A tyrosine on a helix of the target, a LuxR family transcriptional regulator from Escherichia coli, lay among side chains from the third helix of an 80-residue minibinder. All structures and binding effects described here were predicted by computation, not measured in a laboratory.

Target sequence: MLIIIMTRDRYLEYGLMRILSGYQVTTGRELFNAGKQRQSLPEDSYVILCDRNLERLTYSMFCGRRFLVIPVSSVRCLTDIRQTIRRGAWLFGHTARPLTRTEMVVVFGVVFHDYGFTFLADRLGITMKTVCAHLYNAMEKNGMRGVSIKYLCNTIDR

Starting binder: SKARLKALKERLRKIIKRAKKLKKRFPGNKKVDESLEAAQNLLKSVNDPDEFEFKLKRVIGMVKFNGEGAEEAEEEAAAQ

Modelled complex:
Amino acid sequence: MLIIIMTRDRYLEYGLMRILSGYQVTTGRELFNAGKQRQSLPEDSYVILCDRNLERLTYSMFCGRRFLVIPVSSVRCLTDIRQTIRRGAWLFGHTARPLTRTEMVVVFGVVFHDYGFTFLADRLGITMKTVCAHLYNAMEKNGMRGVSIKYLCNTIDR
Amino acid sequence: SKARLKALKERLRKIIKRAKKLKKRFPGNKKVDESLEAAQNLLKSVNDPDEFEFKLKRVIGMVKFNGEGAEEAEEEAAAQ
Repeated sequence: MLIIIMTRDRYLEYGLMRILSGYQVTTGRELFNAGKQRQSLPEDSYVILCDRNLERLTYSMFCGRRFLVIPVSSVRCLTDIRQTIRRGAWLFGHTARPLTRTEMVVVFGVVFHDYGFTFLADRLGITMKTVCAHLYNAMEKNGMRGVSIKYLCNTIDR
Repeated sequence: SKARLKALKERLRKIIKRAKKLKKRFPGNKKVDESLEAAQNLLKSVNDPDEFEFKLKRVIGMVKFNGEGAEEAEEEAAAQ
């Protein structure tokens, strides 16, 4: 089980990393870093602690995998996290194929960091056409063929 | 327990002391001021040790990152 912290609140990110040090824990910034080459994601179940406005991004990135989403706003202490992991409605792999790491890195870079396609292509050592293909495949795997990637920037309270 | 909360409060008082030094060094810095205010408010407002510790870890992050940001801005200005 890998815990992934996906929050824009850097202070909260620091606090969660320290409270969760007894788990295998990382941040989305570290795991989906476009400047780092990894051949595959660790095979595991994923617990994603994310901002509410990152929920669409999270569900789309982890489709086809075993994962649990916990809104960071619902967490007051470590006990809340432990209870949610124990009782949580885990999502399992379904008919959709999971995103590749590169597809996840591209989607994360566009939605979380607001990176341009040229910047992502340069950091990944690929063409802009290939970046676009990764985005298209990510949306298709989510059943969102032809939907703008900006849909994943859902901030219902904006 | 009361003993655990007391220990956490002592840790927080050390963080408040550091945040006060940062405020003195970087007067008028909004983020440094916010870090000190957040630390002082935590000391007054939370009595559950688990919630206190959770919020303390976040406040330590605030003091650290806002202090480093103020230092970086000062260094950048001095290089120009």

Each round mutated the reference, meaning the highest-ranked binder up to that point.

## Round 1: K57M

Binder K57, on helix 3, lay against target G15, R18 and I19. Methionine was predicted to be strongly beneficial, and the variant became the reference. In a shifted pose, M57 contacted target G15, L16 and I19, while binder E68 gained a hydrogen bond to target Y14. This largely nonpolar patch probably suited an uncharged side chain better.

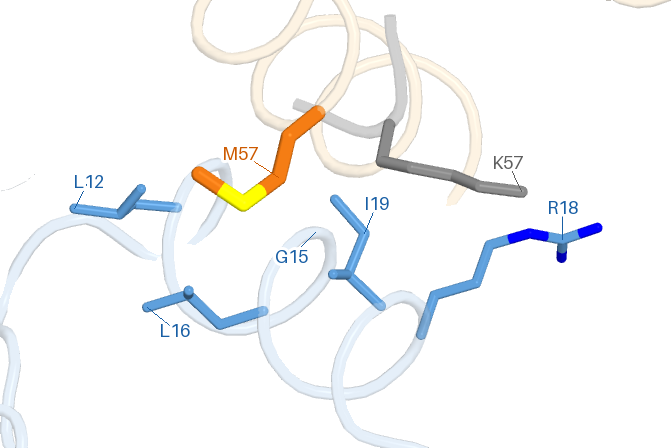
K57M beside target L12, G15, L16, R18 and I19, with the old side chain gray, the new one orange and target residues blue. The close-ups each come from a single predicted structure, whose polar contacts are dashed; the text follows the consensus of the predictions, so the two can differ.

## Round 2: D50G+M57W+F65Y

Along helix 3, D50 had grazed target R76 and C77, M57 had met G15, L16 and I19, and F65 had rested on R10, Y11 and Y14. The combination ranked higher and was carried forward. The pose moved again, placing W57 against target Y14, G15, R18 and I19. Y65 kept the phenylalanine's partners, and G50 only brushed target C77. The larger surface of tryptophan may have helped, but no mutation could be credited alone.

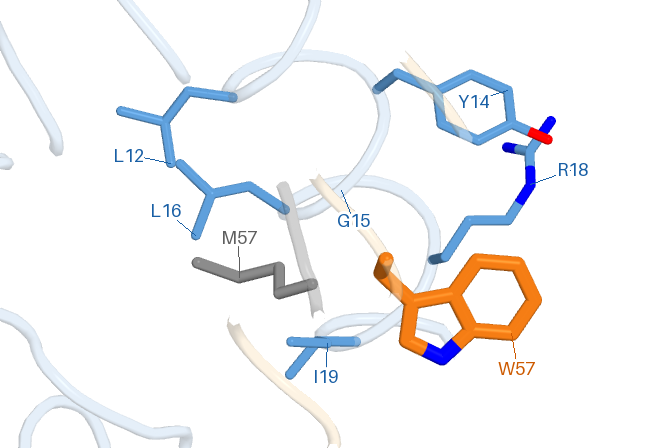
M57W among target L12, Y14, G15, L16, R18 and I19.

## Round 3: K64E

Binder K64, on helix 3, leaned on target Y14. Reversing its charge had a positive predicted effect, and E64 joined the reference. It formed a salt bridge with target R18, a likely source of the gain. The binder also resettled, with W57 reaching target L16 and E53 hydrogen-bonding to the backbone of target L78.

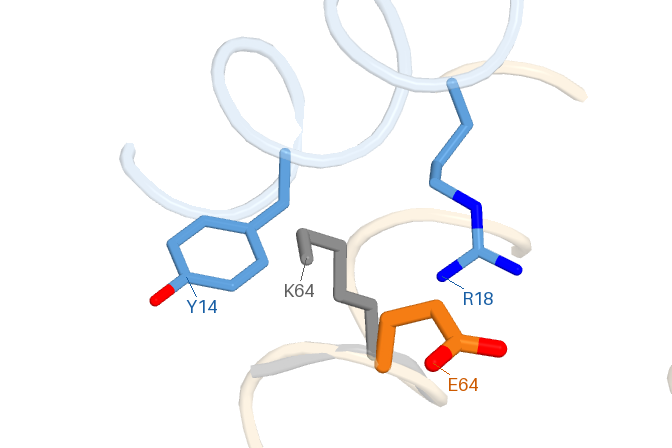
K64E near target Y14 and R18, with the old binder overlaid on the new pose.

## Round 4: R58L

On helix 3, R58 made a salt bridge with target D9 and touched Y11. The leucine variant ranked lower. L58 met target L12 in an altered pose that lacked both the salt bridge and the bond to target L78. The new nonpolar contact apparently did not repay those losses.

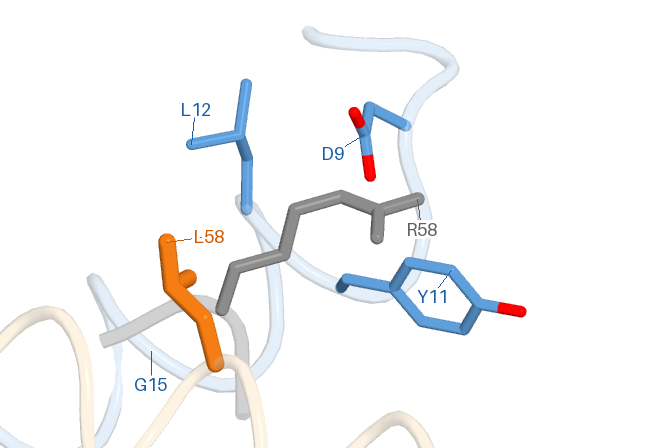
R58L with target D9, Y11, L12 and G15.

## Round 5: F54Q+G61V+E64Y

Within helix 3, F54 contacted target L12 and V72, G61 skimmed Y11, Y14 and G15, and E64 paired with R18. Together the mutations were predicted to be strongly deleterious. The binder could not be placed reliably, so its contacts offered no explanation. A lost aromatic ring, crowding by valine and a lost charge pair were all plausible causes.

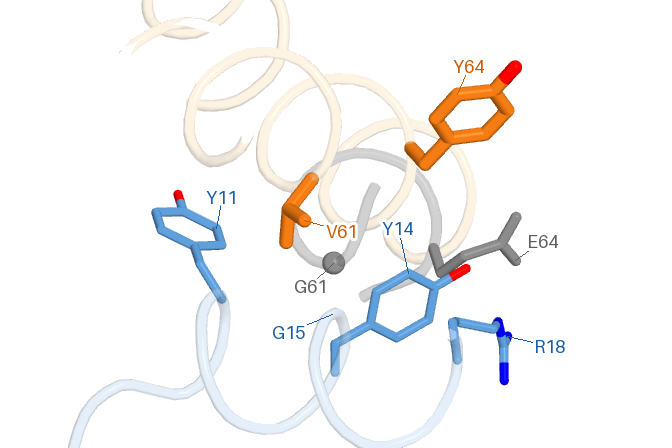
G61V and E64Y with target Y11, Y14, G15 and R18.

## Round 6: Y65R

The ring of binder Y65 sat against target R10, Y11 and Y14. The predicted effect of arginine was negative. R65 reached the same residues but brought its positive charge close to target R10, suggesting repulsion on top of the loss of the ring.

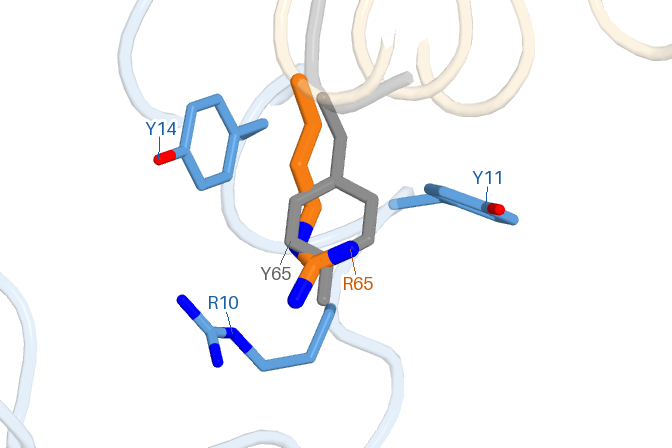
Y65R beside target R10, Y11 and Y14.

## Round 7: R58N

Asparagine replaced binder R58, the partner of target D9 and Y11. This mutation was predicted to be deleterious. N58 made only glancing contact with target D9, Y11, L12 and R158. A short, neutral amide presumably could not substitute for the salt bridge.

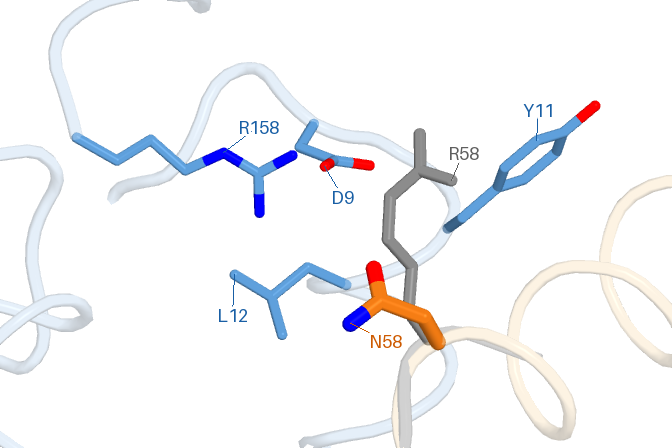
R58N with target D9, Y11, L12 and R158.

## Round 8: R58S

The same binder arginine, with its contacts to target D9 and Y11, was changed to serine. The variant ranked below the reference. S58 scarcely reached target Y11 and L12 and left D9 unpaired, again pointing to a need for length and positive charge.

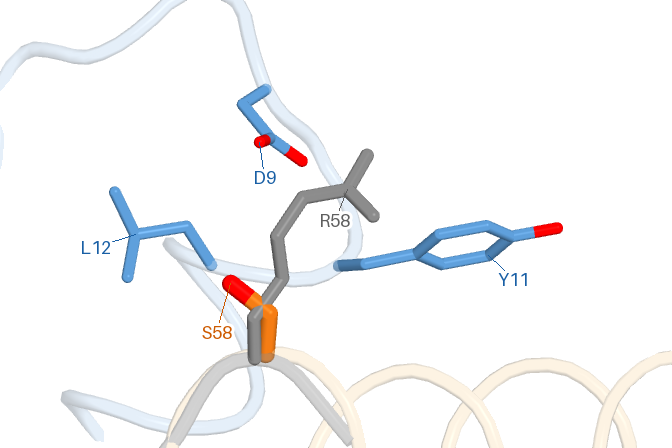
R58S near target D9, Y11 and L12.

## Round 9: R11I

Binder R11, on helix 1, only brushed target R18 and I19. Isoleucine had a negative predicted effect. I11 made no consistent contact with the target, and binder W57 exchanged target R76 for L78. These small changes did not clearly explain the result.

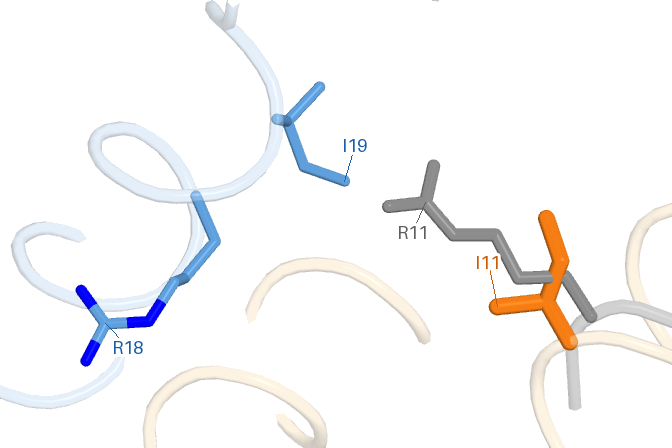
Binder mutation R11I with target R18 and I19.

## Round 10: Y65Q

Glutamine took the place of binder Y65, which spanned target R10, Y11 and Y14. The design ranked far lower. Q65 still met the target tyrosines but no longer reached R10. Since arginine had also fallen short, a broad aromatic face seemed the best match for this surface.

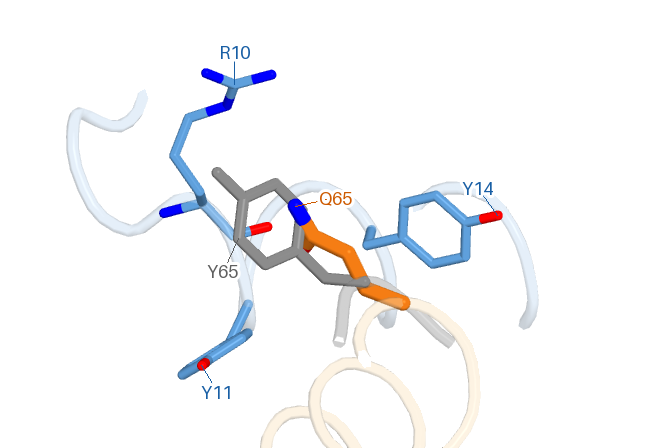
Y65Q beside target R10, Y11 and Y14.

## Round 11: W57H

In the reference, binder W57 nestled among target L16, I19, V75, R76, C77 and I81. Histidine was predicted to be highly deleterious. H57 retained only I19, and binder E53 lost its hold on target C77 and L78. The smaller, more polar ring probably could not fill this mostly hydrophobic pocket.

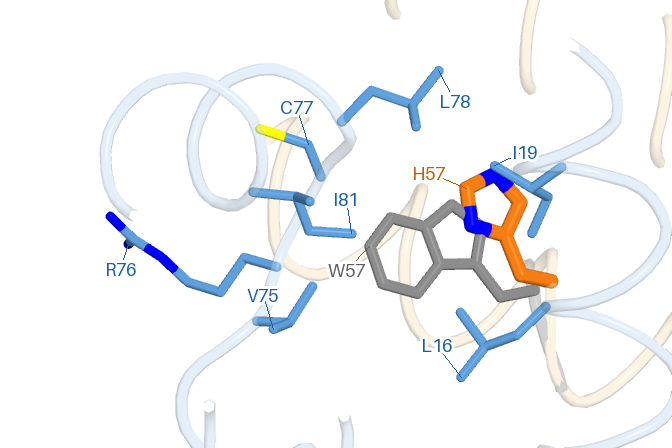
W57H among target L16, I19, V75, R76, C77, L78 and I81.

## Round 12: R58K

Binder R58, bridged to target D9 and resting on Y11, became lysine. The exchange was predicted to be neutral, and the reference kept arginine. K58 preserved the salt bridge without the Y11 contact. Set beside leucine, asparagine and serine, this suggested that the charge pair mattered most.

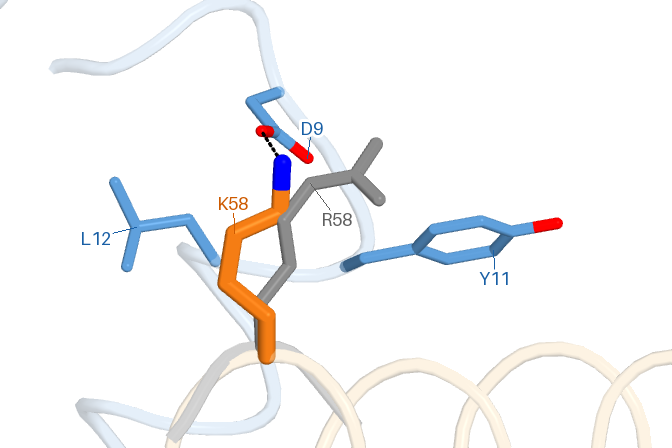
R58K near target D9, Y11 and L12.

## Round 13: G50L

G50, on binder helix 3, made only faint contact with target R76. With leucine the design ranked about level, so glycine stayed. L50 touched target C77, but that contact may have been too peripheral to matter.

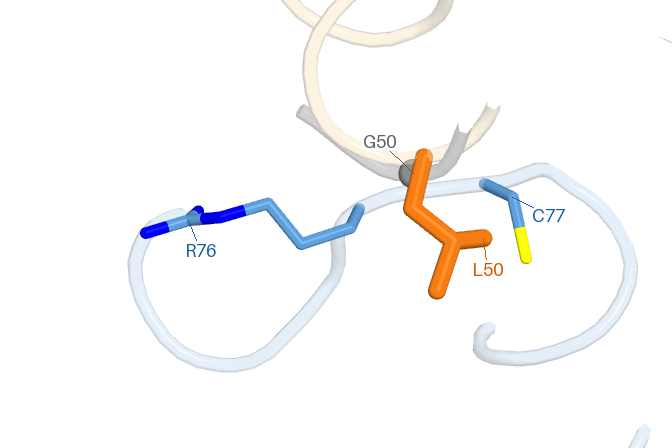
G50L beside target R76 and C77.

## Round 14: N66F

N66, on binder helix 3, lay against target Y11 and hydrogen-bonded to it. For phenylalanine, the predicted effect was negative. F66 still touched Y11 but had no polar group to keep the hydrogen bond, which likely accounted for the drop.

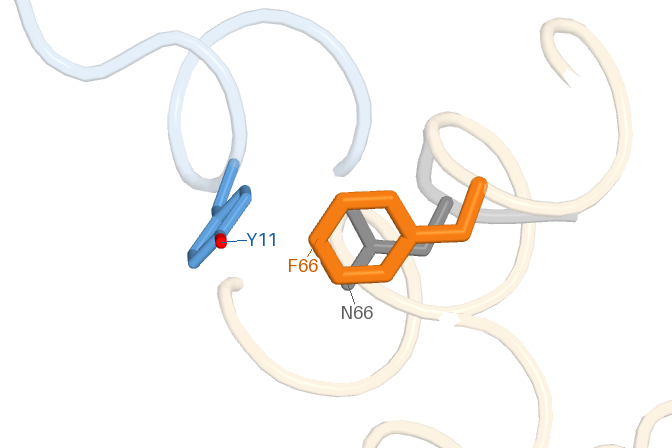
N66F next to target Y11.

## Round 15: E53T

From helix 3, binder E53 contacted target C77 and hydrogen-bonded to the backbone of L78. Threonine ranked lower. T53 met target R76 instead, and was probably too short to reach the backbone as glutamate had.

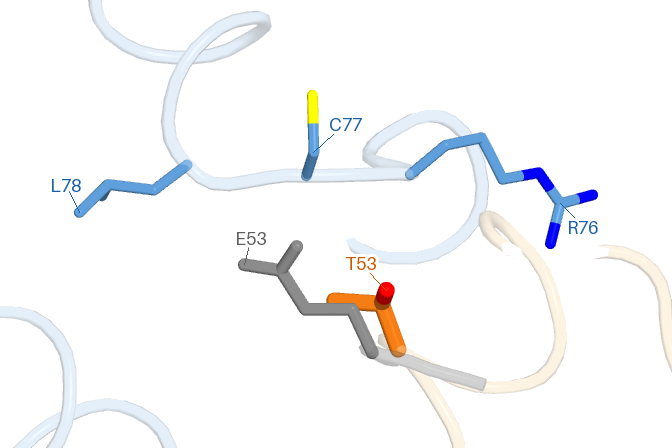
E53T with target R76, C77 and L78.

## Round 16: M62Y

Binder M62, also on helix 3, pressed against target Y11. Tyrosine was predicted to be deleterious. Y62 kept that contact, but binder N66 no longer sat as closely against Y11. The rigid ring may have crowded a spot that flexible methionine could share.

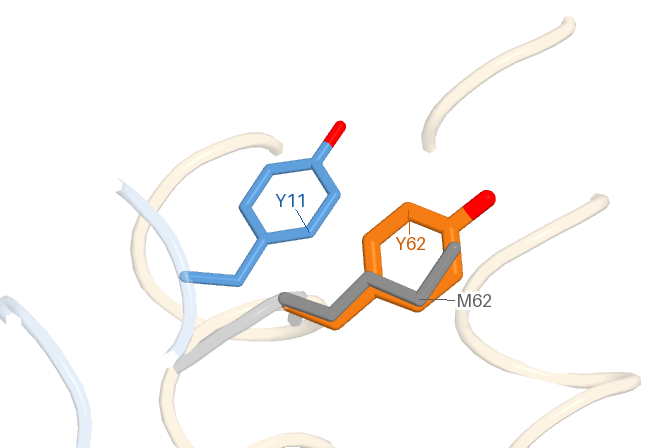
M62Y next to target Y11.

## The final design

The reference from round 3 was the best overall and ranked far above the start. It carried D50G+K57W+K64E+F65Y, and its interface was predicted with confidence.

Final binder: SKARLKALKERLRKIIKRAKKLKKRFPGNKKVDESLEAAQNLLKSVNDPGEFEFKLWRVIGMVEYNGEGAEEAEEEAAAQ

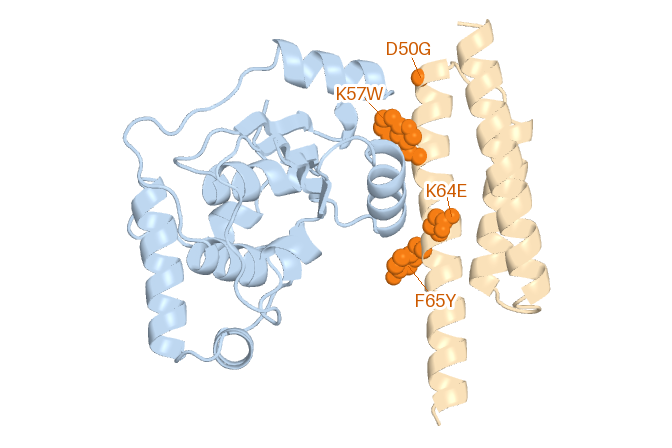
The final complex, with the target pale blue, the binder pale orange and side chains that differ from the start as orange spheres.

## What the target wanted

The predictions favored an interface carried by binder helix 3, with large aromatic residues at positions 57 and 65. Tryptophan at 57 filled the pocket bounded by target L16, I19, I81 and the V75 to C77 loop, while tyrosine at 65 covered target R10, Y11 and Y14. Histidine at 57 and glutamine at 65 were the costliest single mutations. Binder F54 added nonpolar contact with target L12 and V72, although it was never tested alone.

Around these anchors, the predictions preferred complementary charges: arginine or lysine at 58 for target D9, and glutamate at 64 for target R18. They also favored hydrogen bonds from binder E53 to the target L78 backbone and from binder N66 to target Y11, with methionine alongside at 62. Position 50 accepted either glycine or leucine.

The changes to avoid, by these predictions, were an uncharged residue at 58, a positive charge at 65, threonine at 53, aromatic rings at 62 or 66, isoleucine at binder position 11, and the combination F54Q+G61V+E64Y.